Nanobody edits at the interface with an ArnR1-like winged helix-turn-helix domain

Target, an ArnR1-like winged helix-turn-helix domain-containing protein from Euryarchaeota (possibly one domain of it): MLNEIEIAVLISICHKTKMSKKVHIPKQYFLNRFKGRKRVYAEKALLSLIKKGYVIKHPTRGEMTYQLTDFGRKECMKFAGS

Starting binder, a 123-residue nanobody: QVQLQESGGGLVQAGGSLRLSCTASGRTSSIIDMGWFRQAPGKEREFVATVRWSGGSTDYADSVKGRFTISRDNAKNTVYLQMNSLKPEDTAVYYCAALASIDDDTGIGDEYWGQGTQVTVSS

Predicted complex (target, then binder):
Amino acid sequence: MLNEIEIAVLISICHKTKMSKKVHIPKQYFLNRFKGRKRVYAEKALLSLIKKGYVIKHPTRGEMTYQLTDFGRKECMKFAGS
Amino acid sequence: QVQLQESGGGLVQAGGSLRLSCTASGRTSSIIDMGWFRQAPGKEREFVATVRWSGGSTDYADSVKGRFTISRDNAKNTVYLQMNSLKPEDTAVYYCAALASIDDDTGIGDEYWGQGTQVTVSS
């Protein structure tokens, strides 16, 4: 089960990638909305999403990027109407 | 690693029924979520139905709710998709898929896919 913070981070990724599996983005693009202590929890939630298989790391020359898996997109679609 | 084998596709008339099966083998204890996605020609692959390995909760795409039922046989590591009231719009290649963690140390999970089975619904 995804907790509230994991869902919020996943939804942020869903929005920034437009639910596309082919888009991979740096952490700042989807975590900048989380301020202060919420950013610390969001960072941990990102790691948990990766462990659970909803997000995958995609290294580039400049920095680590992140993209949705098919199961990650499925979770996005569960929340698309909210 | 998880291996997936699906079966049960075919040709059926609109309004008919079909049952898909998918058996998981290998490191099946690492499975988190398992079920079906489908892809029609010229379209992106879409979610159909999944069952959570722990607790057994199910999720369905809105387009199939009330018509499709996913179930699990825990003893055989097999999931079934019962498809009733089939429509031409359900025509697609149906892929069995599982979400499984690789290990805790890398932080990387993975998706595992079957080869796909064709379902064709004639009007």

The site comprised target helix residues I50–K52, D70, F71, R73–E75, M77 and K78, and loop residues M19–K22, G53, Y54 and T69. It was rich in lysine, and the binder met it with both CDR loops and framework. Residues are numbered sequentially along each chain, without an antibody numbering scheme.

All structures and changes in binding were computed from predicted interfaces, not measured. Each round was compared with the baseline, the best design up to that point.

Round 1. L99R replaced a binder CDR3 leucine that packed against target G53, Y54 and F71. In a word, the prediction was worse, and by a wide margin. The variant had no reliable docked arrangement, and the edit was dropped. A long, charged side chain probably suited this largely nonpolar patch poorly.

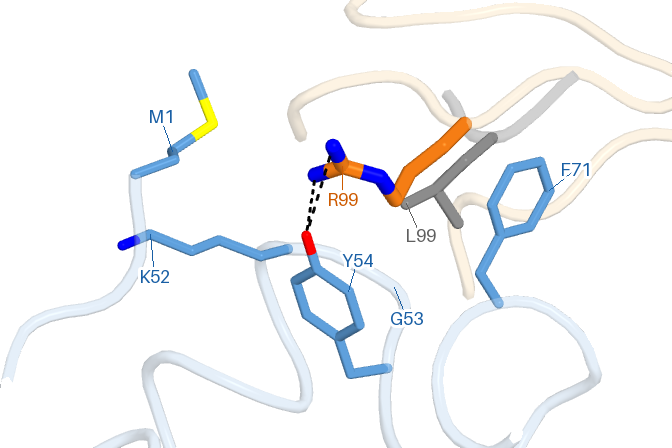
L99R near target G53, Y54 and F71, with the old side chain gray, the new one orange and target residues blue. Dashes in these pictures mark polar contacts in a single prediction; the text counts only contacts that most of the models share.

Round 2. D104P changed a CDR3 aspartate that rested against target K51. Bearing this substitution, the binder was predicted to bind with about the same strength. The proline made no persistent contact with the target, suggesting that the aspartate's contact had contributed little. The baseline kept D104.

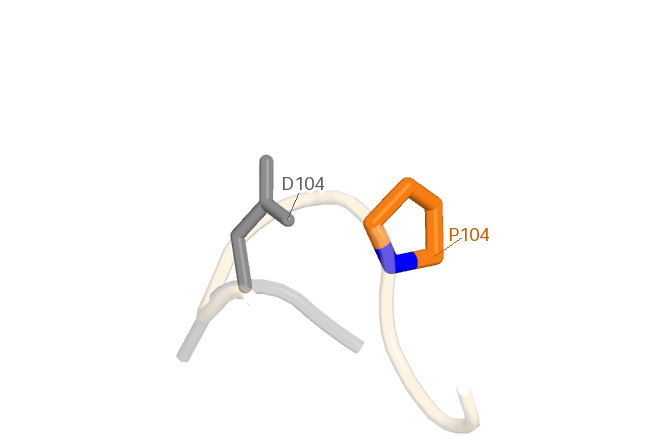
D104P, with the old binder laid onto the new pose and no target residue close enough to be drawn.

Round 3. R52N+E111R altered two binder loops. R52, in CDR2, grazed target M1, Y54 and E75, while E111, in CDR3, packed against target T69, D70 and F71 and hydrogen-bonded to the backbone of D70 and F71. The pair was flagged as probably far looser than the baseline and was discarded. No dependable pose emerged. Arginine cannot accept hydrogen bonds as glutamate does, a plausible cause, although the effects of the two edits could not be separated.

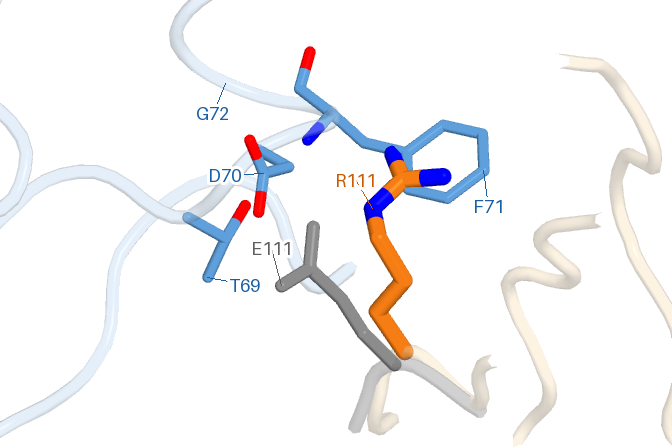
E111R, overlaid on the earlier pose, beside target T69, D70 and F71.

Round 4. T50D+L99F changed the CDR2 threonine that hydrogen-bonded to target K74 and the leucine lying on target G53, Y54 and F71. With the binder so modified, its predicted affinity fell sharply. The model could not place it with confidence, and neither edit was kept. Phenylalanine may have been too bulky, or aspartate may have crowded negative charge near binder D33 and D59; either edit could have been responsible.

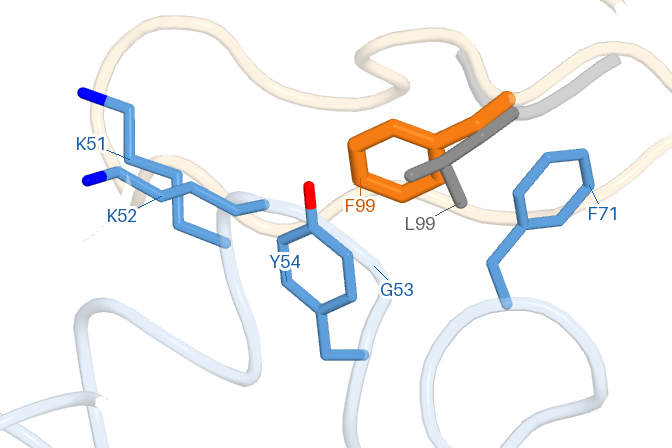
L99F, overlaid on the earlier pose, beside target G53, Y54 and F71.

Round 5. D33N neutralized a CDR1 aspartate that packed on target F71, formed a salt bridge with K74 and lay near the like-charged E75. Predicted binding under D33N was severely impaired. No credible complex was obtained, and the edit was dropped. Asparagine has nearly the shape of aspartate, so the negative charge beside target K74 probably mattered more than any repulsion from E75.

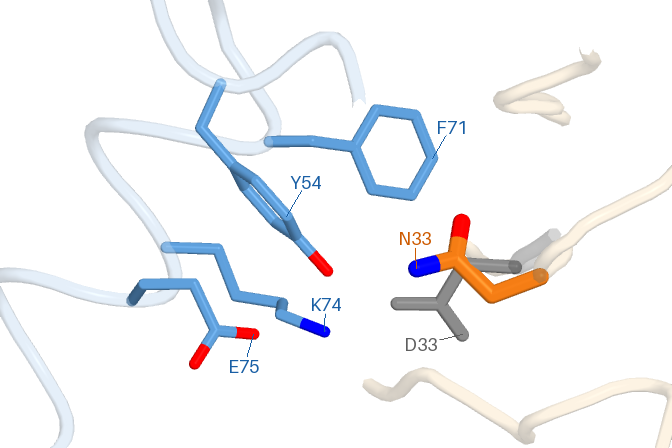
D33N, overlaid on the earlier pose, beside target F71, K74 and E75.

Round 6. I32Q+D110S replaced a CDR1 isoleucine that leaned on target K52 and a CDR3 aspartate with no lasting target contact. Owing to this pair, the modelled interaction was reinforced, and the variant became the baseline. Neither new residue touched the target consistently, so their contacts did not explain the gain, and neither edit could be credited alone.

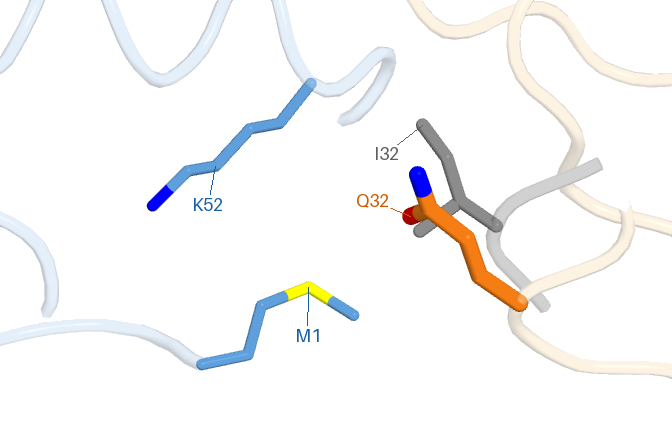
I32Q with target M1 and K52.

Round 7. E111V removed the binder glutamate that packed on target T69–F71 and now hydrogen-bonded to T69 as well as to the D70 and F71 backbone. The computed verdict, in short, was much worse. The variant lacked a trustworthy pose and was set aside. Target D70 and F71 begin a helix, where backbone NH groups are typically exposed; glutamate probably capped them, which valine cannot do.

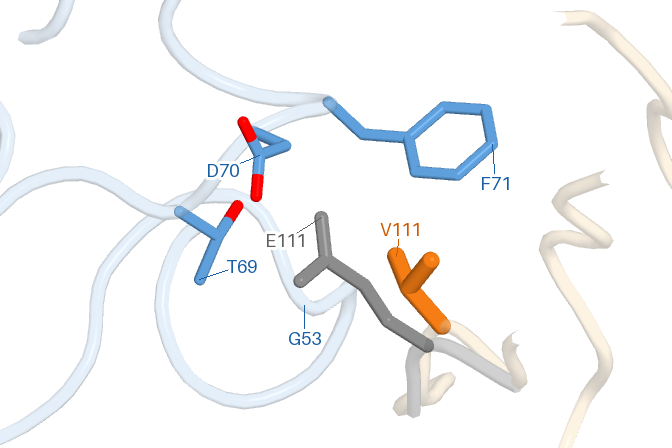
E111V, overlaid on the earlier pose, beside target T69, D70 and F71.

Round 8. Q32L+R52Y changed the CDR1 glutamine, which had no stable target contact, and the CDR2 arginine, which now packed against target M1. Carrying both substitutions, the binder was expected to bind far less strongly. Its placement was uncertain, and both edits were rejected. The earlier contacts offered little explanation. R52 had also been lost in round 3, but again alongside another edit, so its importance remained unproven.

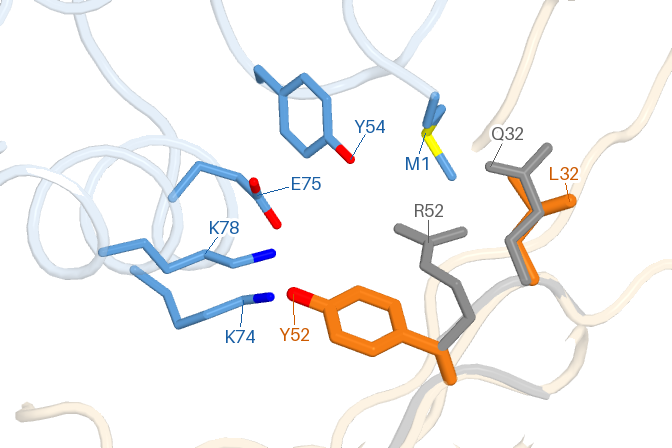
Q32L+R52Y, overlaid on the earlier pose, with target M1, Y54, K74, E75 and K78.

Round 9. D33N+G107I altered binder D33, which in this baseline lay on target F71 near E75 without a steady K74 salt bridge, and a CDR3 glycine that only brushed target K51. The combination was marked as probably much weaker than the baseline. No well-defined complex resulted, and it was dropped. Given round 5, D33N could have accounted for the loss by itself, leaving the effect of G107I unknown.

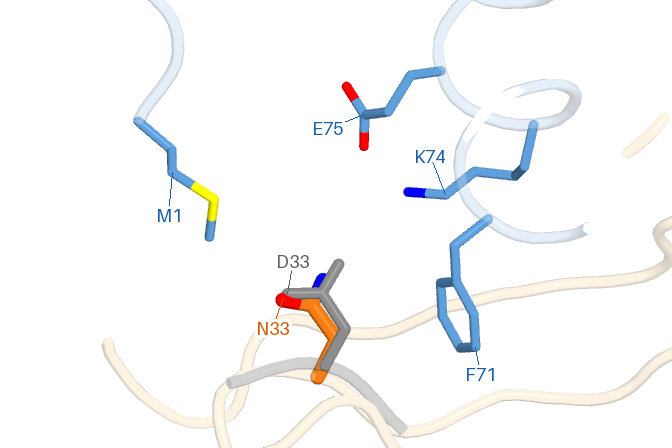
D33N, overlaid on the earlier pose, near target F71, K74 and E75.

Round 10. L99D put an acid in place of the CDR3 leucine contacting target G53, Y54 and F71. Through this edit, modelled affinity dropped steeply. No convincing pose was found, and leucine was retained. Together with L99R, the result suggested that this patch disfavored charge of either sign, despite the nearby target lysines.

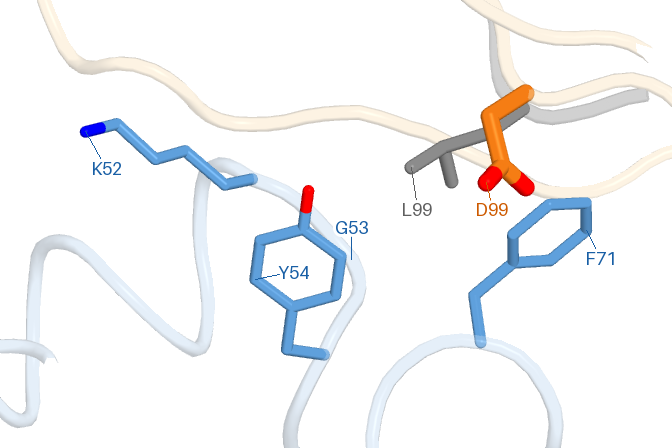
L99D, overlaid on the earlier pose, beside target G53, Y54 and F71.

Round 11. L99M exchanged the same leucine, still against target G53, Y54 and F71, for another nonpolar residue of similar size. Binding under L99M was predicted to be greatly impaired. This variant could not be docked reliably either and was not kept. Hydrophobicity alone thus seemed insufficient: the patch probably required leucine's branched shape, which the linear, more flexible methionine lacks.

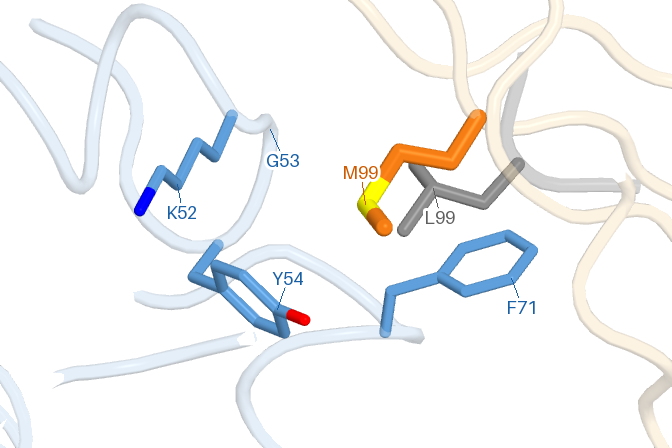
L99M with target K52, G53, Y54 and F71.

Round 12. E111L replaced the binder glutamate that packed on and hydrogen-bonded to target T69–F71. Because of this edit, the computed interaction was badly undermined. The binding mode was left unresolved, and glutamate stayed. Leucine approaches glutamate in size but has no polar side-chain atoms, which again pointed to the hydrogen bonds as the likely requirement.

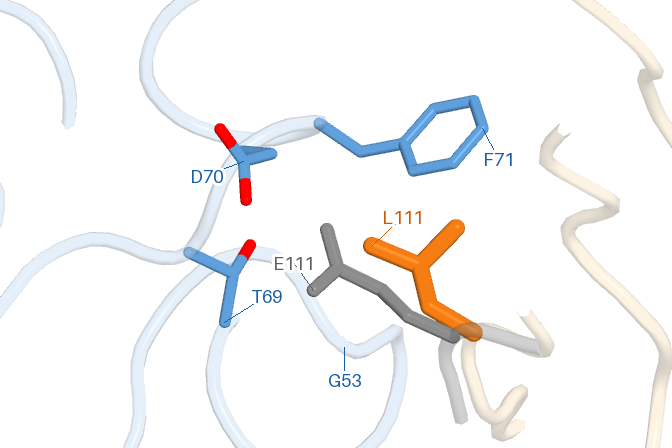
E111L, overlaid on the earlier pose, beside target T69, D70 and F71.

Round 13. I108E+E111W changed a CDR3 isoleucine that packed on target K51 and the glutamate bonded to target T69–F71. Put briefly, the predicted result was far worse. The model settled on no dependable arrangement, and the pair was discarded. Tryptophan probably lost the helix-capping bonds while adding considerable bulk, and I108E could not be judged separately.

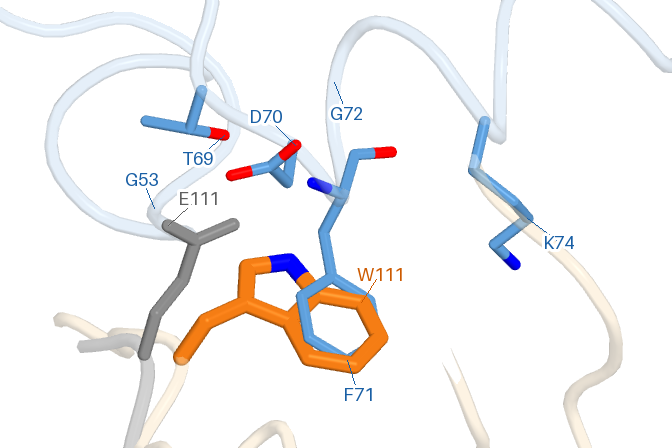
E111W, overlaid on the earlier pose, near target T69, D70, F71 and K74.

Round 14. D33E lengthened by one methylene the CDR1 acid that lay on target F71 near E75. With this substitution, the binder was predicted to bind more strongly, and it became the baseline. E33 kept the F71 packing, hydrogen-bonded to target Y54 and restored the salt bridge with K74, although it remained near E75. Binder R52 also gained a salt bridge with target E75, while coming close to the like-charged K74 and K78. The longer side chain probably carried the same charge into better reach of its partners.

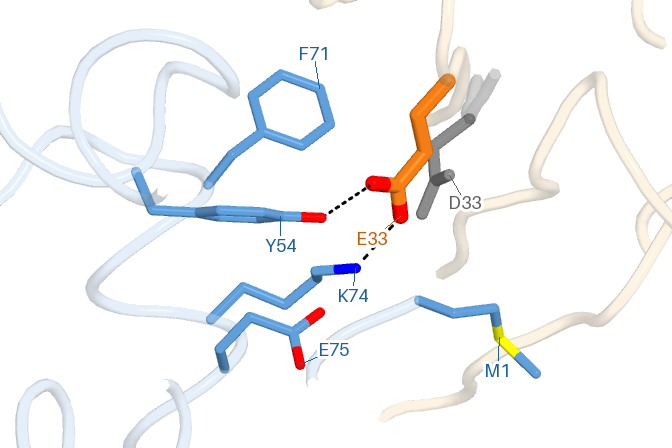
D33E with target Y54, F71, K74 and E75.

Round 15. T106D+E111L altered a CDR3 threonine whose backbone hydrogen-bonded to that of target K57, and the glutamate bonded to the target D70 and F71 backbone. The variant was flagged as likely to bind far more loosely than the baseline. It had no reliable pose and was dropped. E111L alone had produced a similar loss in round 12, so little could be inferred about T106D beyond its failure to compensate.

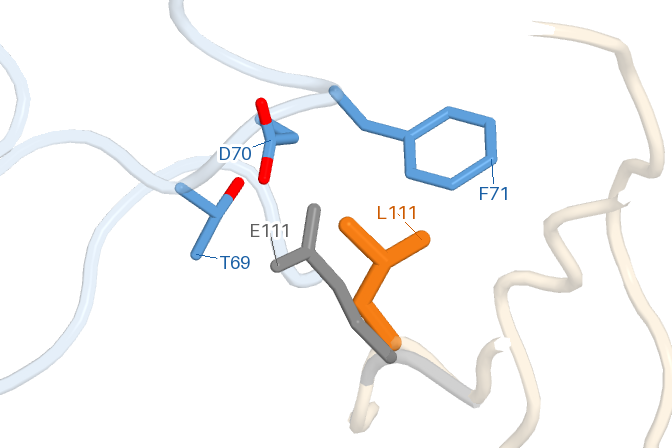
E111L, overlaid on the earlier pose, next to target T69, D70 and F71.

Round 16. G109Q added a side chain to a CDR3 glycine that had no sustained target contact. With this modification, predicted affinity rose, and the edit was kept. Q109 packed against target K52 and formed a backbone-to-backbone hydrogen bond with K51. In the framework, binder E44 gained a hydrogen bond to target S20, and binder R45 a backbone hydrogen bond with target R73. Glutamine may have both added contact surface and steadied the loop, since it permits fewer backbone conformations than glycine.

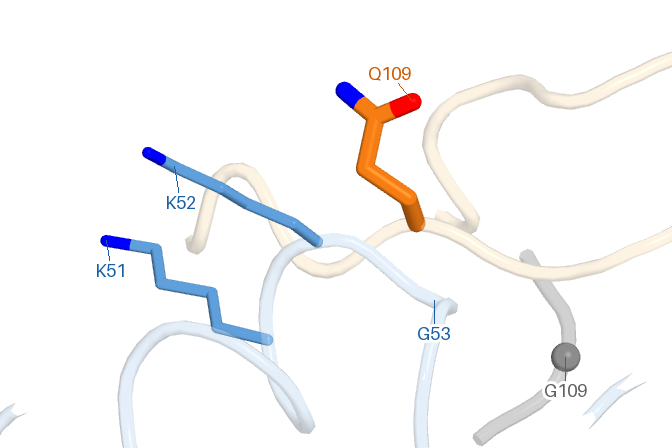
G109Q, with the old binder laid onto the new pose, beside target K51, K52 and G53.

The best design overall carried I32Q+D33E+G109Q+D110S. It was predicted to bind far better than the starting nanobody, although its modelled interface was only moderately confident.

Final binder: QVQLQESGGGLVQAGGSLRLSCTASGRTSSIQEMGWFRQAPGKEREFVATVRWSGGSTDYADSVKGRFTISRDNAKNTVYLQMNSLKPEDTAVYYCAALASIDDDTGIQSEYWGQGTQVTVSS

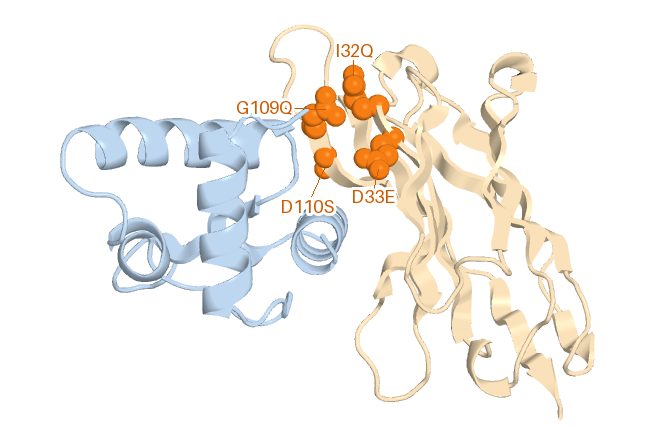
The whole final complex, with the target pale blue, the binder pale orange and side chains that differ from the start as orange spheres.

The predictions favored a binder that surrounded target F71 with close packing and supplied acids to K74, K78 and the helix backbone at D70–F71. Leucine was preferred at binder position 99, against target G53, Y54 and F71. Glutamate was preferred at 111 despite the neighboring target D70, probably for its backbone hydrogen bonds. Position 33 favored an acid, with glutamate ahead of aspartate, and 109 favored glutamine over glycine beside target K51 and K52. Q32 and S110 were supported only as a pair, while position 104 tolerated proline.

Other contacts persisted without being tested individually: binder F37, A97 and W113 packed around target D70 and F71, binder F47 and T50 met target K74, and binder R45, R52 and D59 formed salt bridges with target D70, E75 and K74/K78, respectively. The predictions argued against neutralizing position 33, placing nonpolar residues at 111, or replacing L99 with a charged residue or even methionine.